# Tuning a minibinder against a bacterial mRNA interferase

The target is a bacterial mRNA interferase: MKRGEIYYADLDPTAGNETKKIRPVVIISNNANNIAANTITIVPITSNVNKVYPFEVLLNSNDSGLSKTSKAQCHQIRTISKNRISNRKVQGIVSNLILSKINSALKLHLDLS

The starting binder is: MTPRERRRAAALAAADRAIRRYLGGRLDLPGVMDAVYQLVLAFPGSNPELQRVHTRVNDGMNDVHDDPSADPELREALRELLPLVRRMQ

Co-folded model of the target and the binder:
Amino acid sequence: MKRGEIYYADLDPTAGNETKKIRPVVIISNNANNIAANTITIVPITSNVNKVYPFEVLLNSNDSGLSKTSKAQCHQIRTISKNRISNRKVQGIVSNLILSKINSALKLHLDLS
Amino acid sequence: MTPRERRRAAALAAADRAIRRYLGGRLDLPGVMDAVYQLVLAFPGSNPELQRVHTRVNDGMNDVHDDPSADPELREALRELLPLVRRMQ
Repeated sequence: MKRGEIYYADLDPTAGNETKKIRPVVIISNNANNIAANTITIVPITSNVNKVYPFEVLLNSNDSGLSKTSKAQCHQIRTISKNRISNRKVQGIVSNLILSKINSALKLHLDLS
Repeated sequence: MTPRERRRAAALAAADRAIRRYLGGRLDLPGVMDAVYQLVLAFPGSNPELQRVHTRVNDGMNDVHDDPSADPELREALRELLPLVRRMQ
């Protein structure tokens, strides 16, 4: 798993006792973490693109490798166990341009300069 | 009042109205989504309770977009958010 790769993940906060919430995510943690740690930091992706806010990044199907136009919700950044990756099959890899937009959206959300 | 304080007050009032209208069946999903997201923009790096409740609301809004039968869960999250919004006013 590498920074910028997209996978499906189980994002249900009560995993194992309710309906599963399988959603695509983009990995944003650095690759040293992604190799060494049992956790990764991700930004979830949704096809709910009615409006794209400044803490979100629009992804067309060529950007994400997903079948639908979607957006990365950078304000929903969270660290999850690697065990929540439902399937270790990479769905796509975002470009450096998209990563730059994600970085800017994270800086806005986290109030970083 | 500073411009930041005005934006925050406006966002809280709009969220209060939009949540009540959605729960009453007088506002659609895009309308309540906009009000909730404007609240997020107005309160970056906010307290942990707001963040937790907002994550539930955000997940619920996406779930309802994908499947309208998820609406009861969204309504429950919005009922938790509303008193928090009111206390912040």

Every structure here is modeled, and every statement about binding is a prediction drawn from those models, not a measurement.

## Helix 4 and the faces of helices 2 and 3

The first step is P83A, in binder helix 4, where the proline has no lasting contact with the target. Introducing it keeps the predicted affinity about the same. Alanine finds no partner either, which probably explains the tie, and the starting design remains the running best.

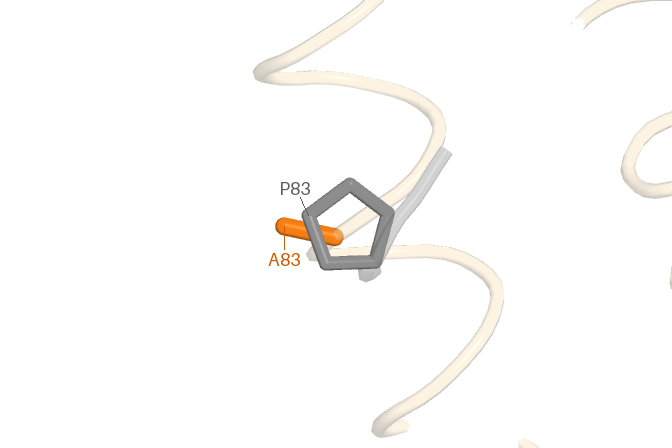
P83A, with the old side chain gray and the new one orange; target residues, blue in other close-ups, are too distant to appear. Dashes in these pictures mark polar contacts in a single prediction; only those that persist from model to model count as bonds in the text.

D34L replaces a helix 2 aspartate that forms a salt bridge with target K51 and a hydrogen bond with Y53. Relative to the running best, it greatly weakens the predicted association, and no reliable binding arrangement emerges. Leucine is similar in size but can make neither bond, so the polar chemistry appears to matter.

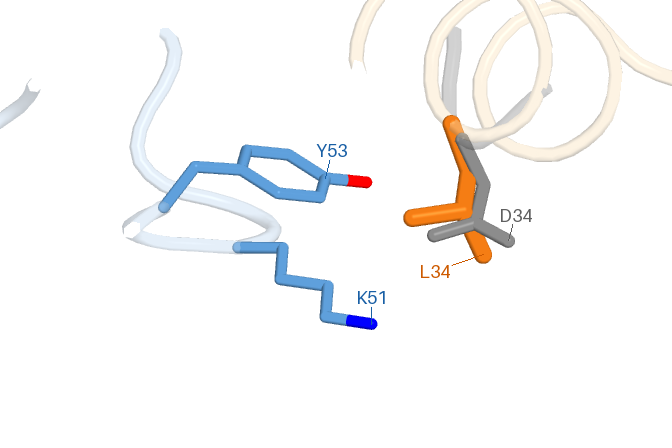
D34L laid onto the earlier pose, beside target K51 and Y53.

Y37L/N62Y/H65Y spans helices 2 and 3. Binder Y37 rests against target Y53 and F55 and hydrogen-bonds to Q73; binder N62 touches T46 and bonds to N48 and Q73; binder H65 leans on N48. With these substitutions, the modeled complex seems far more loosely bound, and its geometry is uncertain. Lost hydrogen bonds and added bulk are plausible causes, but no single substitution can be blamed.

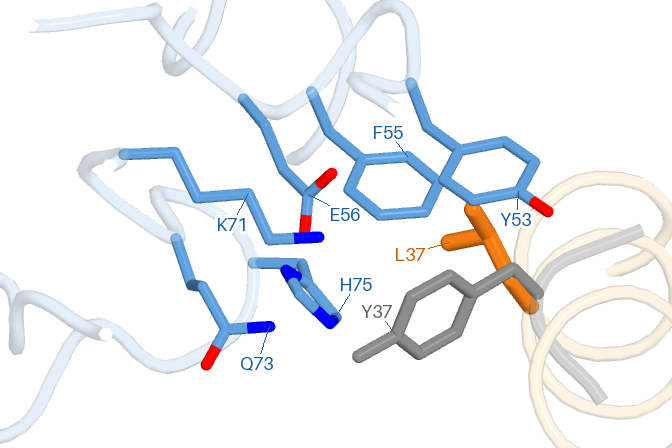
Y37L laid onto the earlier pose, near target Y53, F55, Q73 and H75.

## The ends of helix 2 and the adjoining loop

L41K changes a helix 2 leucine that nestles against target P54 and F55. Introducing it sharply lowers the predicted affinity and leaves the binder without a convincing placement. A charged amine is probably costly to bury against these nonpolar rings.

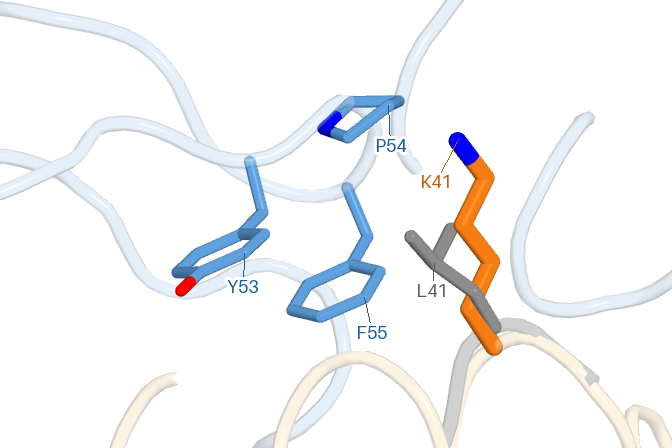
L41K laid onto the earlier pose, beside target Y53, P54 and F55.

P44Y sits in the loop after helix 2, where proline only grazes target H109. Relative to the running best, it weakens the computed association. Yet tyrosine lies against target F55, L108 and H109, and hydrogen-bonds to H109. These added contacts do not explain the loss.

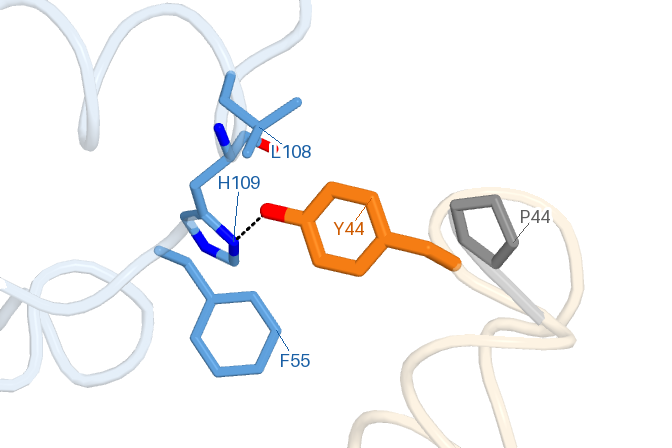
P44Y near target F55, L108 and H109, with the old binder laid onto the new pose.

P30R alters the other end of helix 2, where proline just brushes target N50. With it, the modeled complex seems about as tightly bound. Arginine finds no steady partner, although binder N58 gains a hydrogen bond to target H75. The starting design is still the running best.

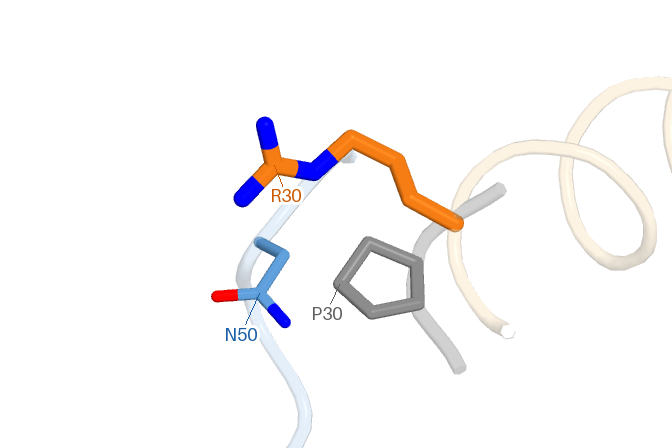
P30R beside target N50.

P30D puts aspartate in place of that same proline near target N50. Introducing it raises the predicted affinity, making this the new running best. The short carboxylate accepts a hydrogen bond from N50. Binder N58 again bonds to target H75, but since that also happens with arginine, the N50 bond is the likelier source of the gain.

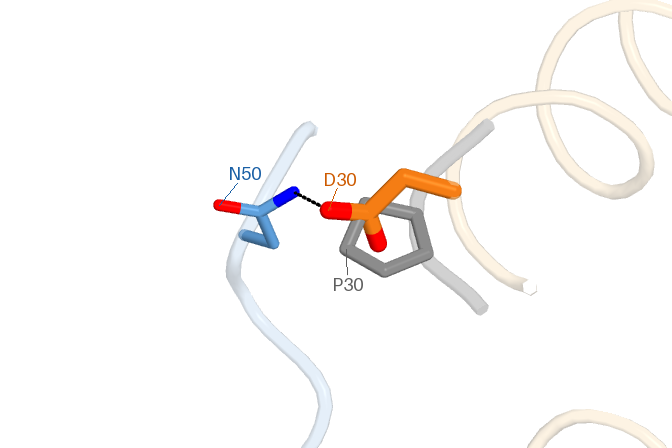
P30D beside target N50.

## The polar face of helix 3 and its neighbors

H54Y/D63Y/D66Y places tyrosines along helix 3. Binder H54 and D66 only skim target Q76 and S47, respectively, while D63 forms salt bridges with target K21 and R23. Relative to the running best, the trio greatly weakens the predicted association, and no dependable complex results. Losing the charge of D63 is a reasonable suspect, though this step does not isolate it.

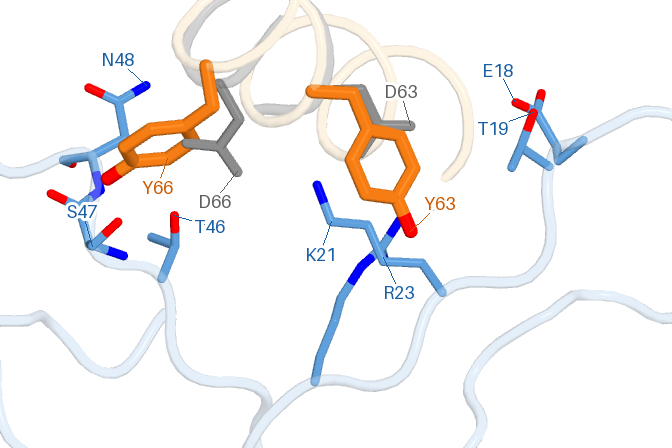
D63Y and D66Y laid onto the earlier pose, near target K21, R23, S47 and N48.

Y37M/R56K/N62H changes the tyrosine beside target Y53, F55 and Q73, an arginine with no steady partner, and the asparagine beside target T46, N48 and Q73. With these, the modeled complex seems more loosely bound. Methionine touches target Y53, F55 and H75, lysine stays unengaged, and histidine bonds to target R23 and T46. Neither position 37 nor 62 now bonds to Q73, and binder D63 loses its bridge to R23, which together may outweigh the gains.

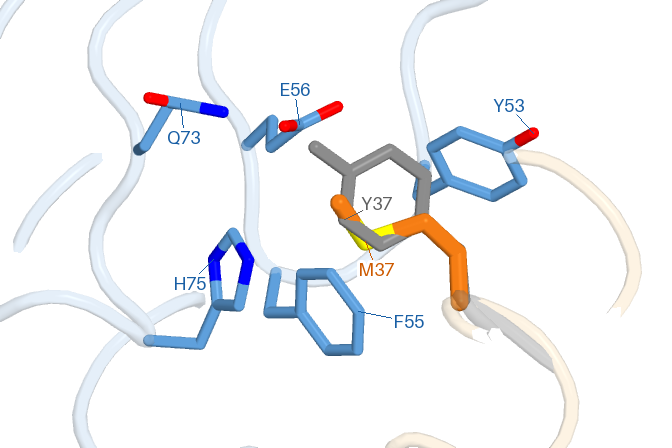
Y37M among target Y53, F55, E56, Q73 and H75.

N62Q lengthens by one carbon the side chain that bonds to target N48 and Q73. Introducing it lowers the predicted affinity by a wide margin. Glutamine bonds to target T46 and N48 but misses Q73, and binder N58 lets go of target H75. The amide is unchanged, so its reach appears to be what counts.

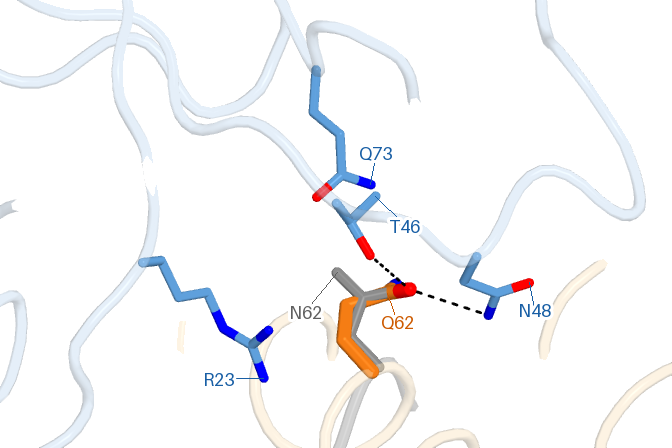
N62Q among target R23, T46, N48 and Q73.

H65D swaps the histidine resting on target N48 for an acid. Relative to the running best, it greatly weakens the computed association. Aspartate still touches N48, but binder N62 loses its bond to that residue, and binder N58 its bond to target H75. The histidine may help hold this polar network in place.

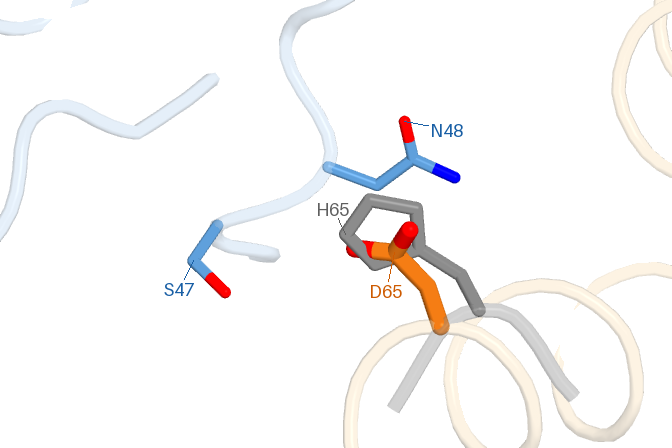
H65D beside target S47 and N48.

D63Q neutralizes the aspartate paired with target K21 and R23. With it, the modeled complex seems much more loosely bound. Glutamine still touches K21, but the salt bridges vanish, as does the bond from binder N62 to target N48. This basic patch apparently needs a negative charge, which polarity alone cannot replace.

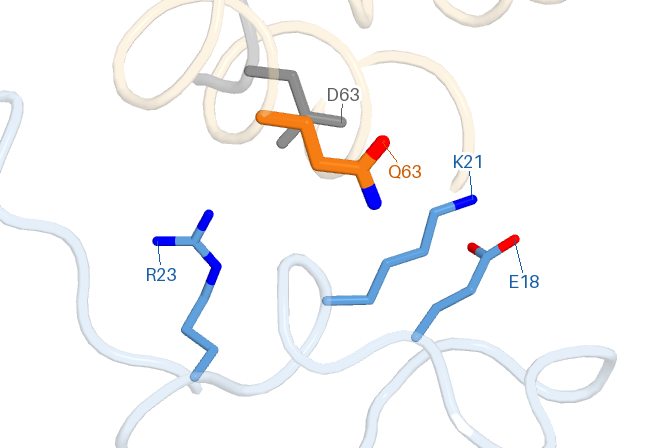
D63Q near target E18, K21 and R23.

## Around target Y53 and F55

L41I moves the branch of the leucine lying against target P54 and F55. Introducing it sharply lowers the predicted affinity. Isoleucine keeps those neighbors and adds target Y53, so the contacts offer no explanation. Branching next to the backbone may suit the helix or the local fit less well.

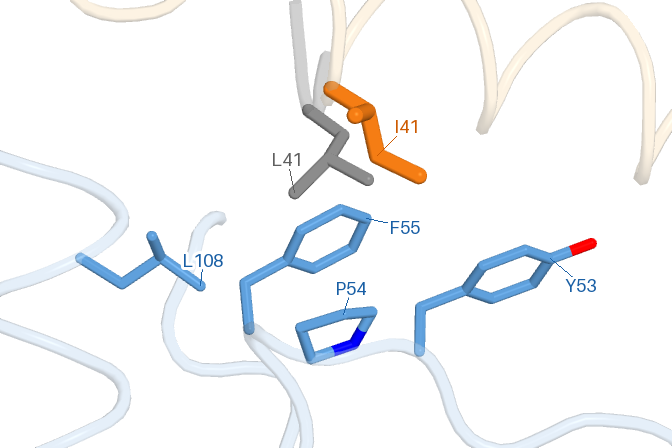
L41I among target Y53, P54, F55 and L108.

Y37K/H54D/E76A replaces the tyrosine against target Y53, F55 and Q73, the histidine grazing target Q76, and a helix 4 glutamate with no steady contact. Relative to the running best, it strengthens the predicted association, and all three substitutions join P30D in the new running best.

Lysine still lies along target Y53 and F55, while forming a salt bridge with E56 and a hydrogen bond with H75. Its hydrocarbon stem and charged tip seem well matched to an aromatic patch bordered by an acid. Binder D54 bonds to target Q76, binder Q51 gains a bond to H109, and binder A76 remains unengaged. The credit belongs to the combination.

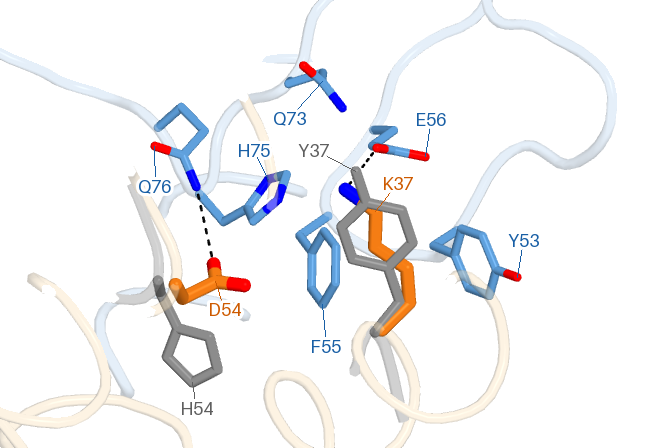
Y37K and H54D among target Y53, F55, E56, H75 and Q76.

L41W/D59E/H65T changes the leucine now touching target P54, F55 and L108, an aspartate just within reach of target R78, and the histidine on target N48. With these, the modeled complex seems far more loosely bound. Tryptophan keeps leucine's neighbors, glutamate bridges to R78, and threonine bonds to N48. However, binder K37, Q51 and N62 lose their links to target E56, H109 and N48, respectively, suggesting that the new side chains disturb the wider fit.

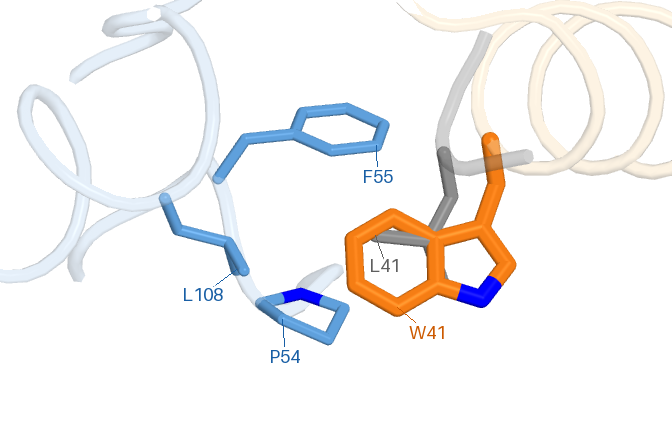
L41W against target P54, F55 and L108.

## Around target R23

N62H, now alone, replaces the asparagine that hydrogen-bonds to target T46, N48 and Q73 in the running best. Introducing it greatly lowers the predicted affinity, with no trustworthy placement of the binder. Like glutamine, histidine probably cannot reproduce the geometry of the short amide.

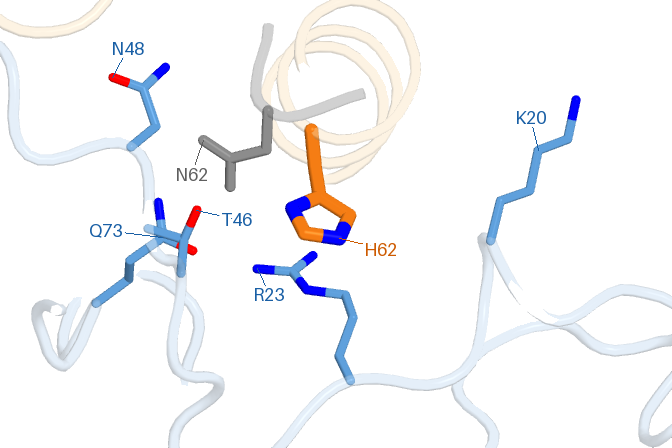
N62H laid onto the earlier pose, near target R23, T46, N48 and Q73.

D59E, also alone, extends the helix 3 aspartate that brushes target R78. Relative to the running best, it leaves the predicted association essentially unaltered and is not kept. New salt bridges to target R23 and R78 may be offset by lost bonds from binder Q51 to H109 and binder N62 to T46. The tie points to L41W, H65T or their interplay as the trouble in the earlier trio.

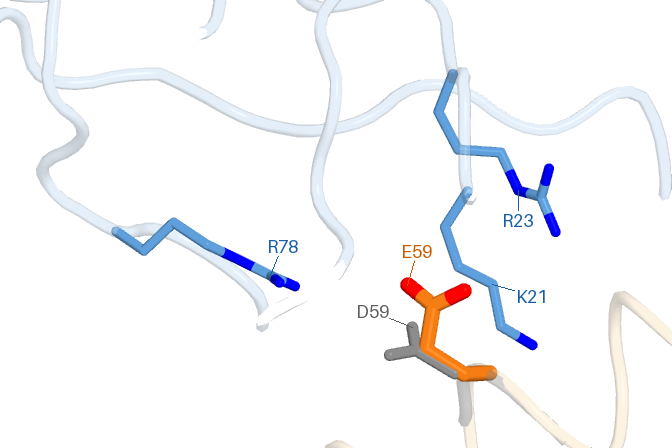
D59E near target K21, R23 and R78.

D63Y puts an aromatic ring in place of the acid bridging target K21 and R23. With it, the modeled complex seems much more loosely bound and has no reliable geometry. As with glutamine here, the missing charge is the likely cause.

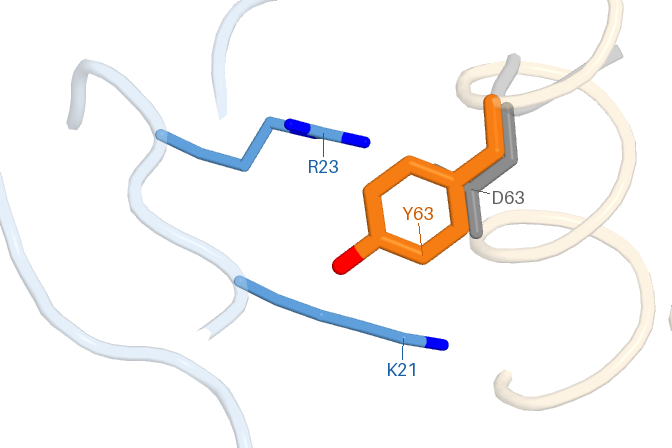
D63Y laid onto the earlier pose, beside target K21 and R23.

## The whole interface

The best design overall carries P30D/Y37K/H54D/E76A and is predicted to bind far better than the start, with a confidently modeled interface: MTPRERRRAAALAAADRAIRRYLGGRLDLDGVMDAVKQLVLAFPGSNPELQRVDTRVNDGMNDVHDDPSADPELRAALRELLPLVRRMQ

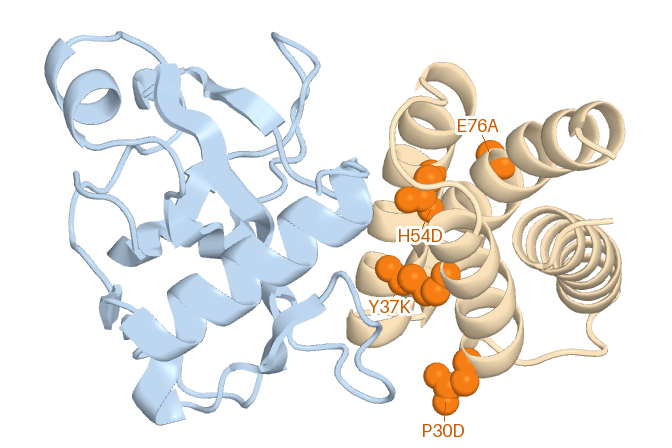
The final complex, with the target pale blue, the binder pale orange and side chains that differ from the start as orange spheres.

On binder helix 2, the predictions favor aspartate at 30 for target N50, aspartate at 34 for target K51 and Y53, and leucine at 41 against target P54, F55 and L108. Lysine at 37, reaching past the aromatic patch to target E56, is favored as part of a combination with aspartate at 54, which meets target Q76.

On helix 3, they favor asparagine at 62 among target T46, N48 and Q73, an acid at 63 for target K21 and R23, and histidine at 65 against target N48. Binder T55 and N58 also supply hydrogen bonds, but go untested.

The predictions argue against removing the charge at 34 or 63, putting an acid at 65, or making even conservative swaps at 41 and 62. Extra contacts, as at 44 and 59, are not enough by themselves: this target seems to reward side chains whose length and charge fit while leaving the key neighboring bonds intact.